Designing a minibinder against a secreted Xanthomonadaceae protein

A phenylalanine on a strand of the target forms a hydrophobic patch with a nearby tyrosine and methionine, flanked by helical and loop residues. The target is a secreted protein from Xanthomonadaceae, or possibly one domain of it, and the binder is a 64-residue miniprotein. All structures and outcomes here are computed predictions, with no affinity measurements behind them.

Target sequence: MLTNRLGWISGCGLALALSACGSEAAPEKEDAVKAVERFYTEQGRQATSQRTWRFEVKDASGLEIDCTKLPNGDQDCRVSGNIQGLGSIGGQPTTPKTKEMRLKMTMKFRPASEGWELVDATDNGTSAG

Starting binder: SLKPFEIIRLPYTKEIEKLKLETKEDIIKFLEKFIIFLNEEIVKYAEVKIDKEKKIIEIHLYKN

Co-folded model of the target and the binder:
């Protein structure tokens, strides 16, 4: 949510309105994709004990992220929308085709030297199929 | 084979207690809620084993 800046972002990023000079003002779709992949990769590795389990987002065109900046610089983000995902074990897909998922998640990101670190994530009713 | 090719362990909750996980199809749909996607064609059948003491549901998968 960027409406608390009625006058737009400062000079070096103003033309893009929502970008910062040399860095992101908030987590973007790419950050959400990486976080979703990490979250479900870890979940599957815990459930199956498969060290090579991996979840990948293959299509994120329907993914949306909406963040609120906190006083400590962290960002509370709602991550939602339709994606196509694929699970694999040892690089071999576990299904013949990608699976559509409707994400419904909240994520907390913290500033890092090269972008954003995911520090918490909650699945609020993501569905698949 | 006498042994499953995969054992999946998930938390056993009261919400899961009400589910009828009787068929292979029911079990595969259940696993999708945890974003564990499986090709139904490689699964001959599946067994559900519940450890109420550890609050774990185990799903044992057997190959064709």
């Amino acid at each position: 949510m960027l409406t608390n800046r009625l006058g737009w972002i400062s000079g070096c990023g103003l033309a893009l309105a929502l970008s910062a000079c040399g860095s992101e003002a908030a987590p973007e779709k790419e950050d959400a994709v990486k976080a979703v992949e990490r979250f479900y990769t870890e979940q599957g590795r815990q459930a199956t004990s498969q060290r090579t389990w991996r979840f990948e987002v293959k299509d994120a065109s329907g993914l949306e992220i909406d963040c609120t900046k906190l006083p400590n610089g962290d960002q509370d983000c709602r991550v939602s929308g339709n994606i196509q995902g694929l699970g694999s074990i040892g690089g071999q897909p576990t299904t013949p085709k990608t699976k559509e998922m409707r994400l419904k998640m909240t994520m907390k990101f913290r500033p890092a030297s090269e972008g954003w670190e995911l520090v918490d994530a909650t699945d609020n009713g993501t569905s698949a199929g | 084979s006498l042994k499953p090719f995969e054992i999946i362990r998930l938390p056993y909750t009261k919400e899961i207690e009400k589910l009828k996980l009787e068929t292979k199809e029911d079990i595969i749909k259940f696993l999708e809620k945890f974003i564990i996607f499986l090709n139904e064609e490689i699964v001959k059948y599946a067994e559900v084993k519940i450890d109420k003491e550890k609050k774990i549901i185990e799903i044992h998968l057997y190959k064709n």

In the starting model, the binder's first strand lies against target Ala47, Thr48 and Gln50. Its second helix and the following loop meet target Gln43, Thr94 and Lys99, along with the patch of Tyr40, Phe55 and Met101. Every mutation is made in the binder, on the current lead, which is the best design so far.

1. Problem: Binder loop residue Ile35 rests on target Tyr40, Phe55 and Met101, while Lys20, in another loop, has no steady target contact. What does p.Lys20Gly + p.Ile35Gly do? Solution: The pair is predicted to be harmful, and no reliable bound arrangement emerges. Glycine removes a side chain and loosens the backbone, but either site could be responsible.

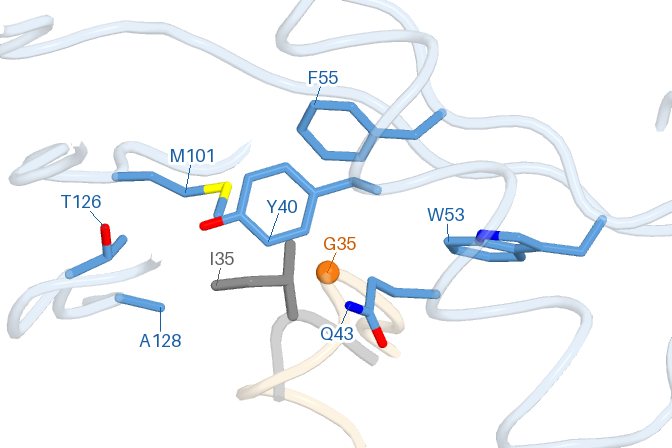
Close-up of p.Ile35Gly, with the old side chain gray, the new residue orange and target residues, including Tyr40, Phe55 and Met101, blue. Throughout, dashed lines are the polar contacts of just the one model drawn; some don't hold up in repeat predictions, and the text doesn't count them.

2. Problem: Phe34, in the binder's second helix, makes a backbone hydrogen bond to target Gln43, and binder loop residue Leu38 grazes target Thr94 and Thr95. How does p.Phe34Gln + p.Leu38Lys fare? Solution: It is predicted to be harmful, leaving the binder's placement uncertain. Two hydrophobic side chains become polar at once, so their effects cannot be separated.

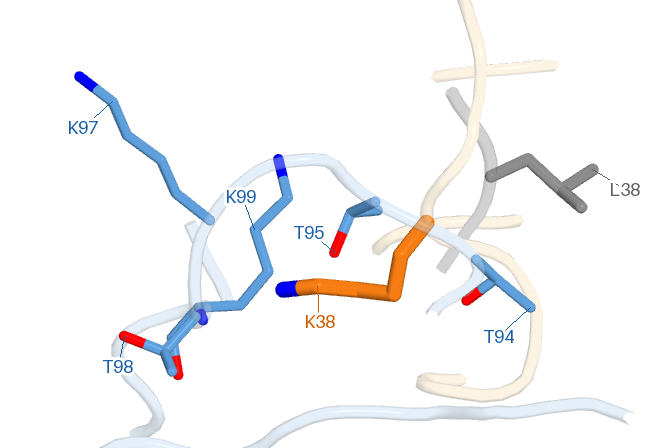
The p.Leu38Lys variant, overlaid on the earlier pose, near target Thr94, Thr95 and Lys99.

3. Problem: Binder Ser1 has no lasting contact with the target, whereas Ile35 sits on the hydrophobic patch. What follows from p.Ser1Met + p.Ile35Met? Solution: Together they are predicted to be very helpful, and this design becomes the current lead. Met1 makes no steady contact, and Met35 touches the same target residues as isoleucine did. Binder Phe37 gains packing against target Phe55 and Gly85 while leaving Ala128, and binder Phe34 trades its hydrogen bond to target Gln43 for packing. An unbranched residue at position 35 may let the loop settle differently, although Met1 could also contribute.

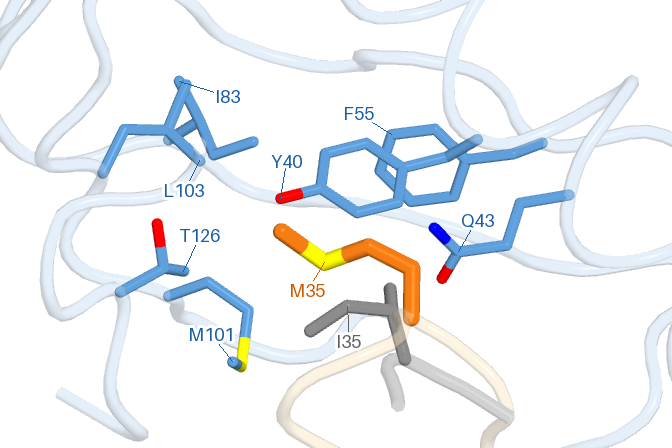
The p.Ile35Met site with target Tyr40, Phe55 and Met101.

4. Problem: Arg9, on the binder's first strand, shares a backbone-to-backbone hydrogen bond with target Ala47. What is the effect of p.Arg9Phe? Solution: The mutation is predicted to be very harmful, and the complex cannot be modelled with confidence. Phenylalanine can make the same backbone bond, so that contact does not explain the result.

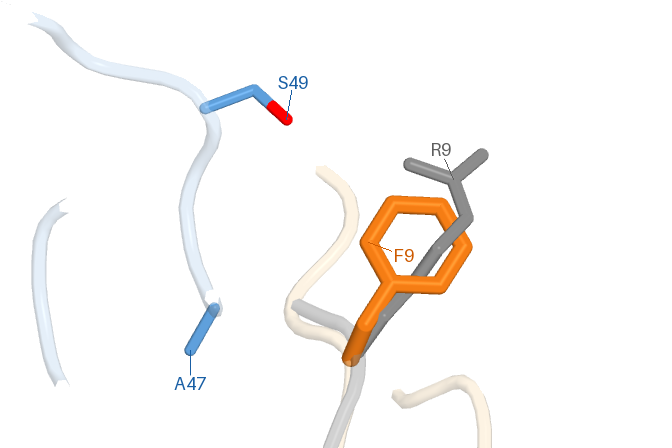
The p.Arg9Phe variant, overlaid on the earlier pose, beside target Ala47 and Ser49.

5. Problem: Binder loop residue Phe37 nestles against target Phe55, Gly85, Leu86, Lys99 and Met101, with a backbone hydrogen bond to target Thr94. How does p.Phe37Tyr compare? Solution: Adding this one hydroxyl is predicted to be very harmful. No dependable pose is found, perhaps because the site lacks the room or the hydrogen-bonding partner that a buried hydroxyl needs.

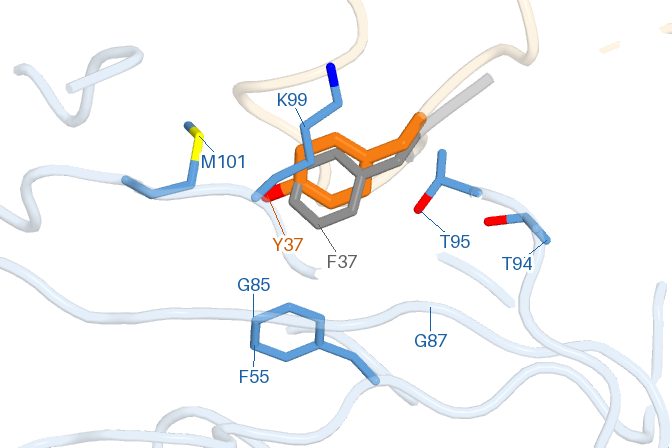
The p.Phe37Tyr variant, overlaid on the earlier pose, among target Phe55, Gly85, Lys99 and Met101.

6. Problem: Binder Phe34 now leans on target Gln43, while Phe37 reaches target Phe55 and its neighbours. What happens with p.Phe34Thr + p.Phe37Glu? Solution: Replacing both rings is predicted to be very harmful, and the new contacts are uncertain. A carboxylate is costly to bury and threonine suits helices poorly, so either mutation could account for the loss.

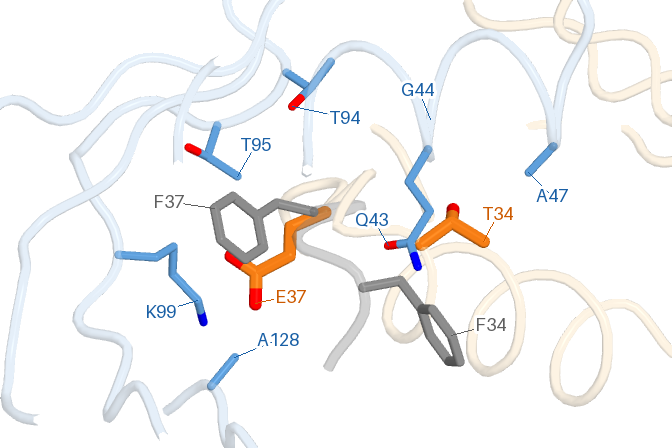
The p.Phe34Thr + p.Phe37Glu sites with target Gln43, Ala47, Thr94 and Lys99.

7. Problem: In the binder loop, Ile36 brushes target Ala47 and Trp53, and Leu38 brushes target Thr94 and Thr95. What does p.Ile36Ser + p.Leu38Ile do? Solution: The combination is predicted to be very harmful, with no convincing docked structure. Such light contacts explain little, but these residues flank binder Phe37 and may help to position it.

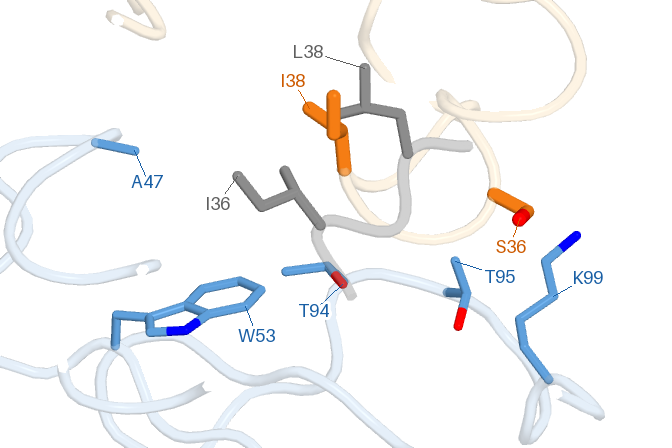
The p.Ile36Ser + p.Leu38Ile variant, overlaid on the earlier pose, near target Ala47, Trp53, Thr94 and Thr95.

8. Problem: Binder Leu38 only just reaches target Thr94 and Thr95. How does p.Leu38Glu fare alone? Solution: It is predicted to be very harmful, and the binding geometry is unresolved. Leucine may support the loop's shape, which would fit the losses in the designs carrying lysine or isoleucine here.

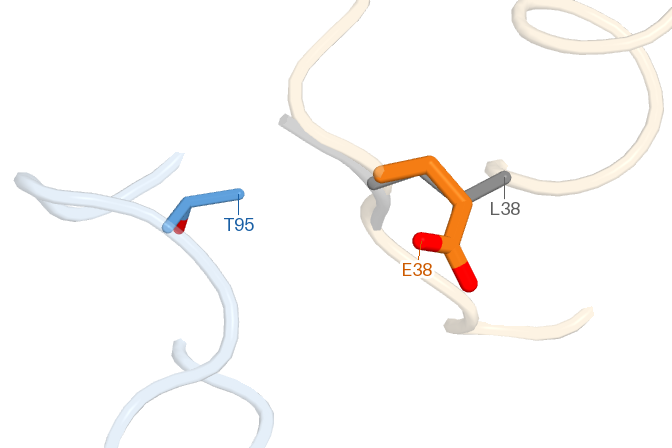
The p.Leu38Glu variant, overlaid on the earlier pose, beside target Thr95.

9. Problem: Binder Arg9 meets target Ala47 through the main chain. What comes of p.Arg9Tyr, which supplies a ring with a polar tip? Solution: Tyrosine is predicted to be very harmful and yields no trustworthy complex. Its hydroxyl apparently cannot replace whatever arginine provides, possibly charge or flexible reach.

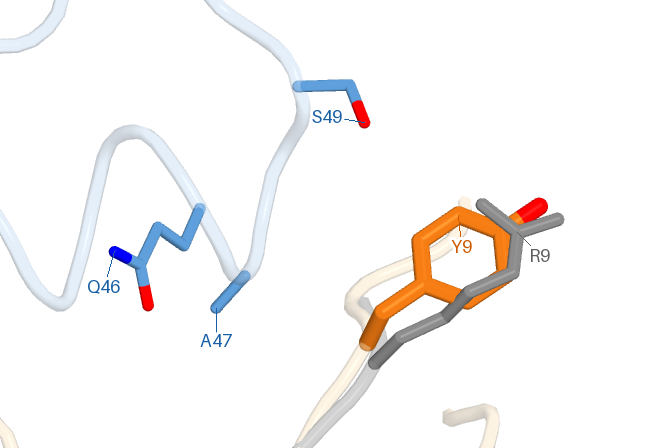
The p.Arg9Tyr variant, overlaid on the earlier pose, near target Gln46, Ala47 and Ser49.

10. Problem: Binder Phe34 lies against target Gln43. What does p.Phe34Gln do by itself? Solution: This single mutation is predicted to be very harmful, leaving no well-defined pose. Glutamine is comfortable in helices, so the loss of the broad hydrophobic ring is a likelier cause than a disrupted helix.

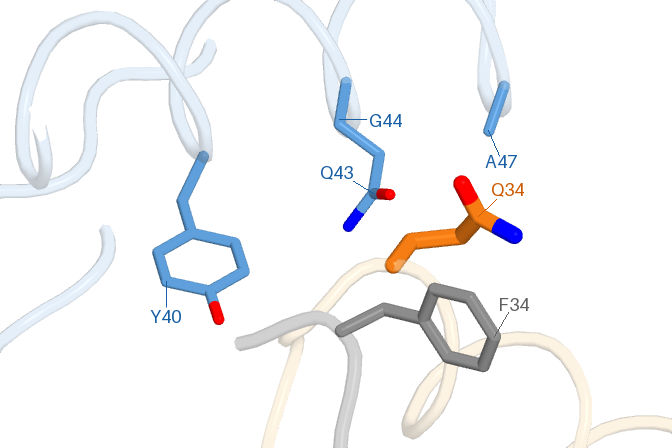
The p.Phe34Gln site with target Tyr40, Gln43, Gly44 and Ala47.

11. Problem: Binder Met35 covers target Tyr40, Phe55 and Met101, while Ile56, on the binder's third strand, has no regular target partner. What about p.Met35Ile + p.Ile56Thr? Solution: The two are predicted to be very harmful, and the binder cannot be placed reliably. Restoring a branched side chain may undo the loop adjustment of design 3, or Thr56 may weaken the binder's fold.

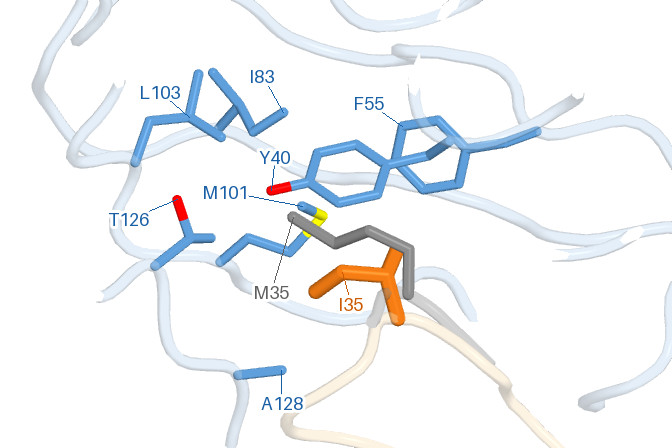
The p.Met35Ile site with target Tyr40, Phe55 and Met101.

12. Problem: Binder Arg9 pairs its backbone with that of target Ala47. What happens when p.Arg9Ala trims the side chain to a methyl group? Solution: Trimming is predicted to be very harmful, with no credible bound model. Small and aromatic replacements both lose, which suggests a role for arginine itself that the contacts do not reveal.

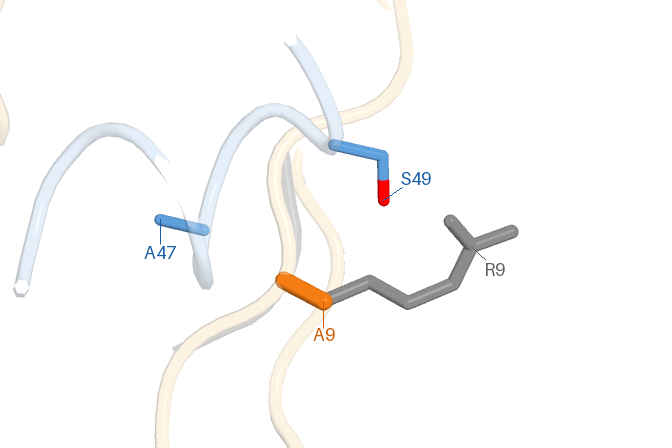
The p.Arg9Ala variant, overlaid on the earlier pose, beside target Ala47 and Ser49.

13. Problem: Binder Phe37 touches target Lys99 as well as Phe55 and Met101. How does p.Phe37Lys turn out? Solution: Lysine is predicted to be very harmful here, and no clear interface emerges. It would probably bring a positive charge into hydrophobic surroundings, close to the like charge of target Lys99.

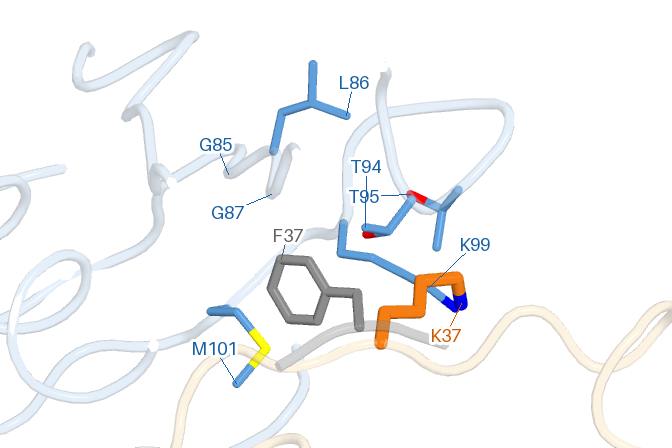
The p.Phe37Lys variant, overlaid on the earlier pose, among target Gly85, Leu86, Lys99 and Met101.

14. Problem: Binder Arg9 bonds to target Ala47, and binder Phe37 lies against target Phe55, Gly85 and Leu86. What is expected of p.Arg9Phe + p.Phe37Gln? Solution: The pair is predicted to be very harmful, with the pose left in doubt. Since p.Arg9Phe already causes a large loss alone, this design says little about glutamine at position 37.

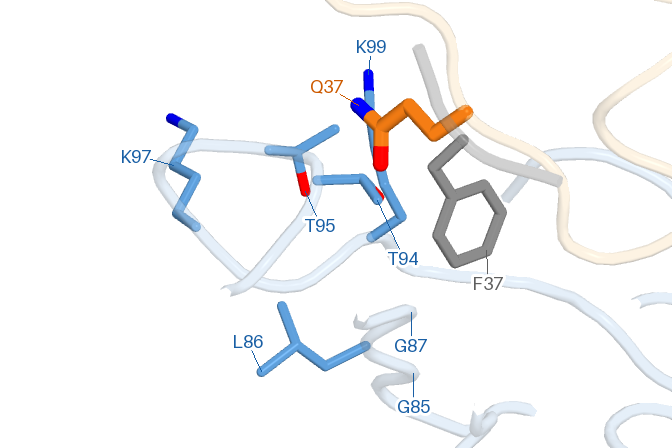
The p.Phe37Gln variant, overlaid on the earlier pose, near target Gly85, Leu86, Thr94 and Lys99.

15. Problem: Binder Phe34 contacts target Gln43, whereas Glu47, on the binder's second strand, makes no persistent target contact. What does p.Phe34Asn + p.Glu47Lys do? Solution: These mutations are predicted to be very harmful, and no new contacts can be assigned. Losing the ring may be enough, as in design 10, though the charge reversal is not tested separately.

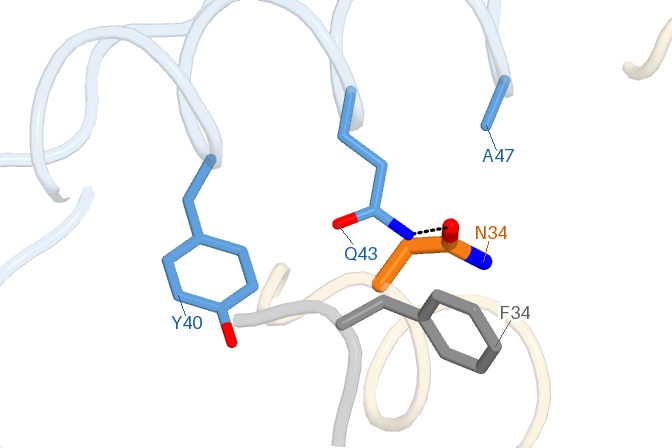
The p.Phe34Asn site with target Tyr40, Gln43 and Ala47.

16. Problem: Binder Phe34 presses against target Gln43, a polar residue. How does p.Phe34Glu fare? Solution: Glutamate is predicted to be very harmful, giving no secure placement. It could in principle accept a hydrogen bond from glutamine, but the results at position 34 point to a preference for hydrophobic bulk.

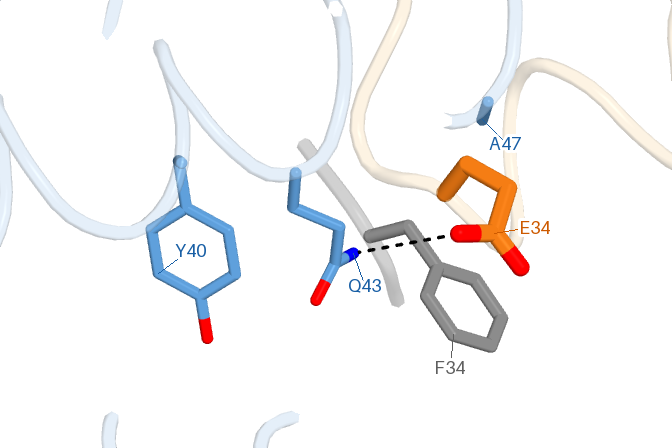
The p.Phe34Glu site with target Tyr40, Gln43 and Ala47.

17. Problem: Binder Met35 rests on target Tyr40, Phe55 and Met101. What happens when p.Met35Gly removes its side chain? Solution: The removal is predicted to be helpful, and this design becomes the current lead. Gly35 only skims those residues and target Trp53. Elsewhere, binder Ile8 gains packing against target Thr48, and binder Phe34 regains its backbone hydrogen bond to target Gln43. A smaller, more flexible residue may let the rest of the interface fit better. Design 1 also has Gly35, so its loss presumably involves Gly20, the absence of Met1, or both.

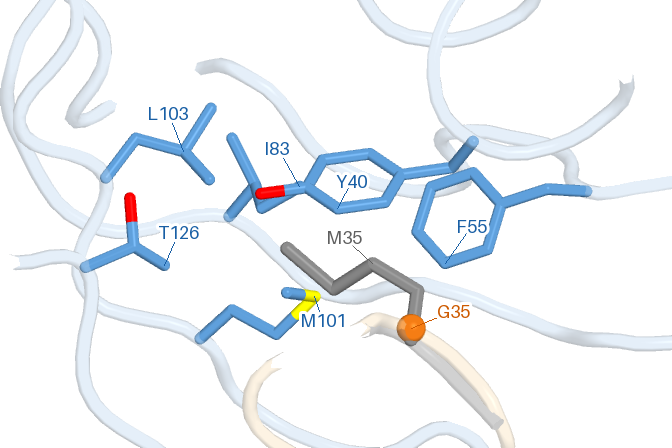
The p.Met35Gly site with target Tyr40, Phe55 and Met101.

18. Problem: Glu32, in the binder's second helix, forms a salt bridge with target Lys99, and binder Gly35 lightly touches the hydrophobic patch. What results from p.Glu32Ile + p.Gly35Asp? Solution: The combination is predicted to be very harmful, without a reliable model of the complex. It removes the salt bridge's acidic partner and would put a charge beside nonpolar target residues, and either could be costly.

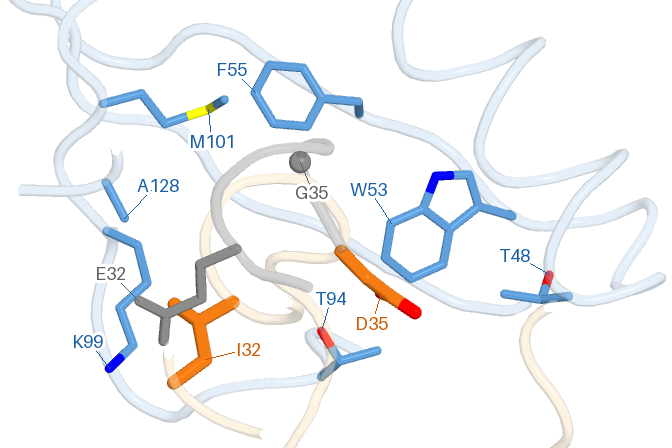
The p.Glu32Ile + p.Gly35Asp variant, overlaid on the earlier pose, near target Trp53, Phe55, Lys99 and Met101.

The best design overall is design 17, which differs from the start by p.Ser1Met + p.Ile35Gly. It is predicted to be far better than the starting binder, and its interface is modelled with confidence.

Final binder: MLKPFEIIRLPYTKEIEKLKLETKEDIIKFLEKFGIFLNEEIVKYAEVKIDKEKKIIEIHLYKN

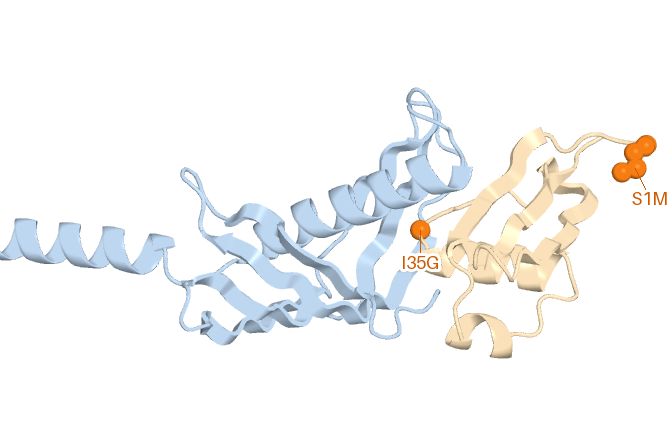
The whole final complex, with the target pale blue, the binder pale orange and the side chains that differ from the start as orange spheres.

The predictions favor a binder that sets Phe37 against target Phe55, Gly85, Leu86, Lys99 and Met101, and Phe34 against target Gln43. Polar or charged replacements for these rings are best avoided, including even tyrosine at position 37. They also favor keeping binder Arg9 and Leu38, whose side chains matter more than their contacts suggest.

Backbone hydrogen bonds tie binder Arg9 to target Ala47, binder Phe34 to target Gln43, and binder Phe37 and Asn39 to target Thr94. Around them, the binder's hydrophobic Ile8 and Leu10 cover target Ala47, its Lys29 lies against target Ala128, and its acidic Glu6 and Glu32 pair with target Gln50 and Lys99, respectively. None of these surrounding contacts is tested alone.

At binder position 35, the predictions favor glycine over methionine when Met1 is present, while isoleucine and aspartate lose only in designs that carry a second mutation. The target's hydrophobic patch does not appear to need filling from this position, provided the neighbouring phenylalanines and the backbone can settle into place.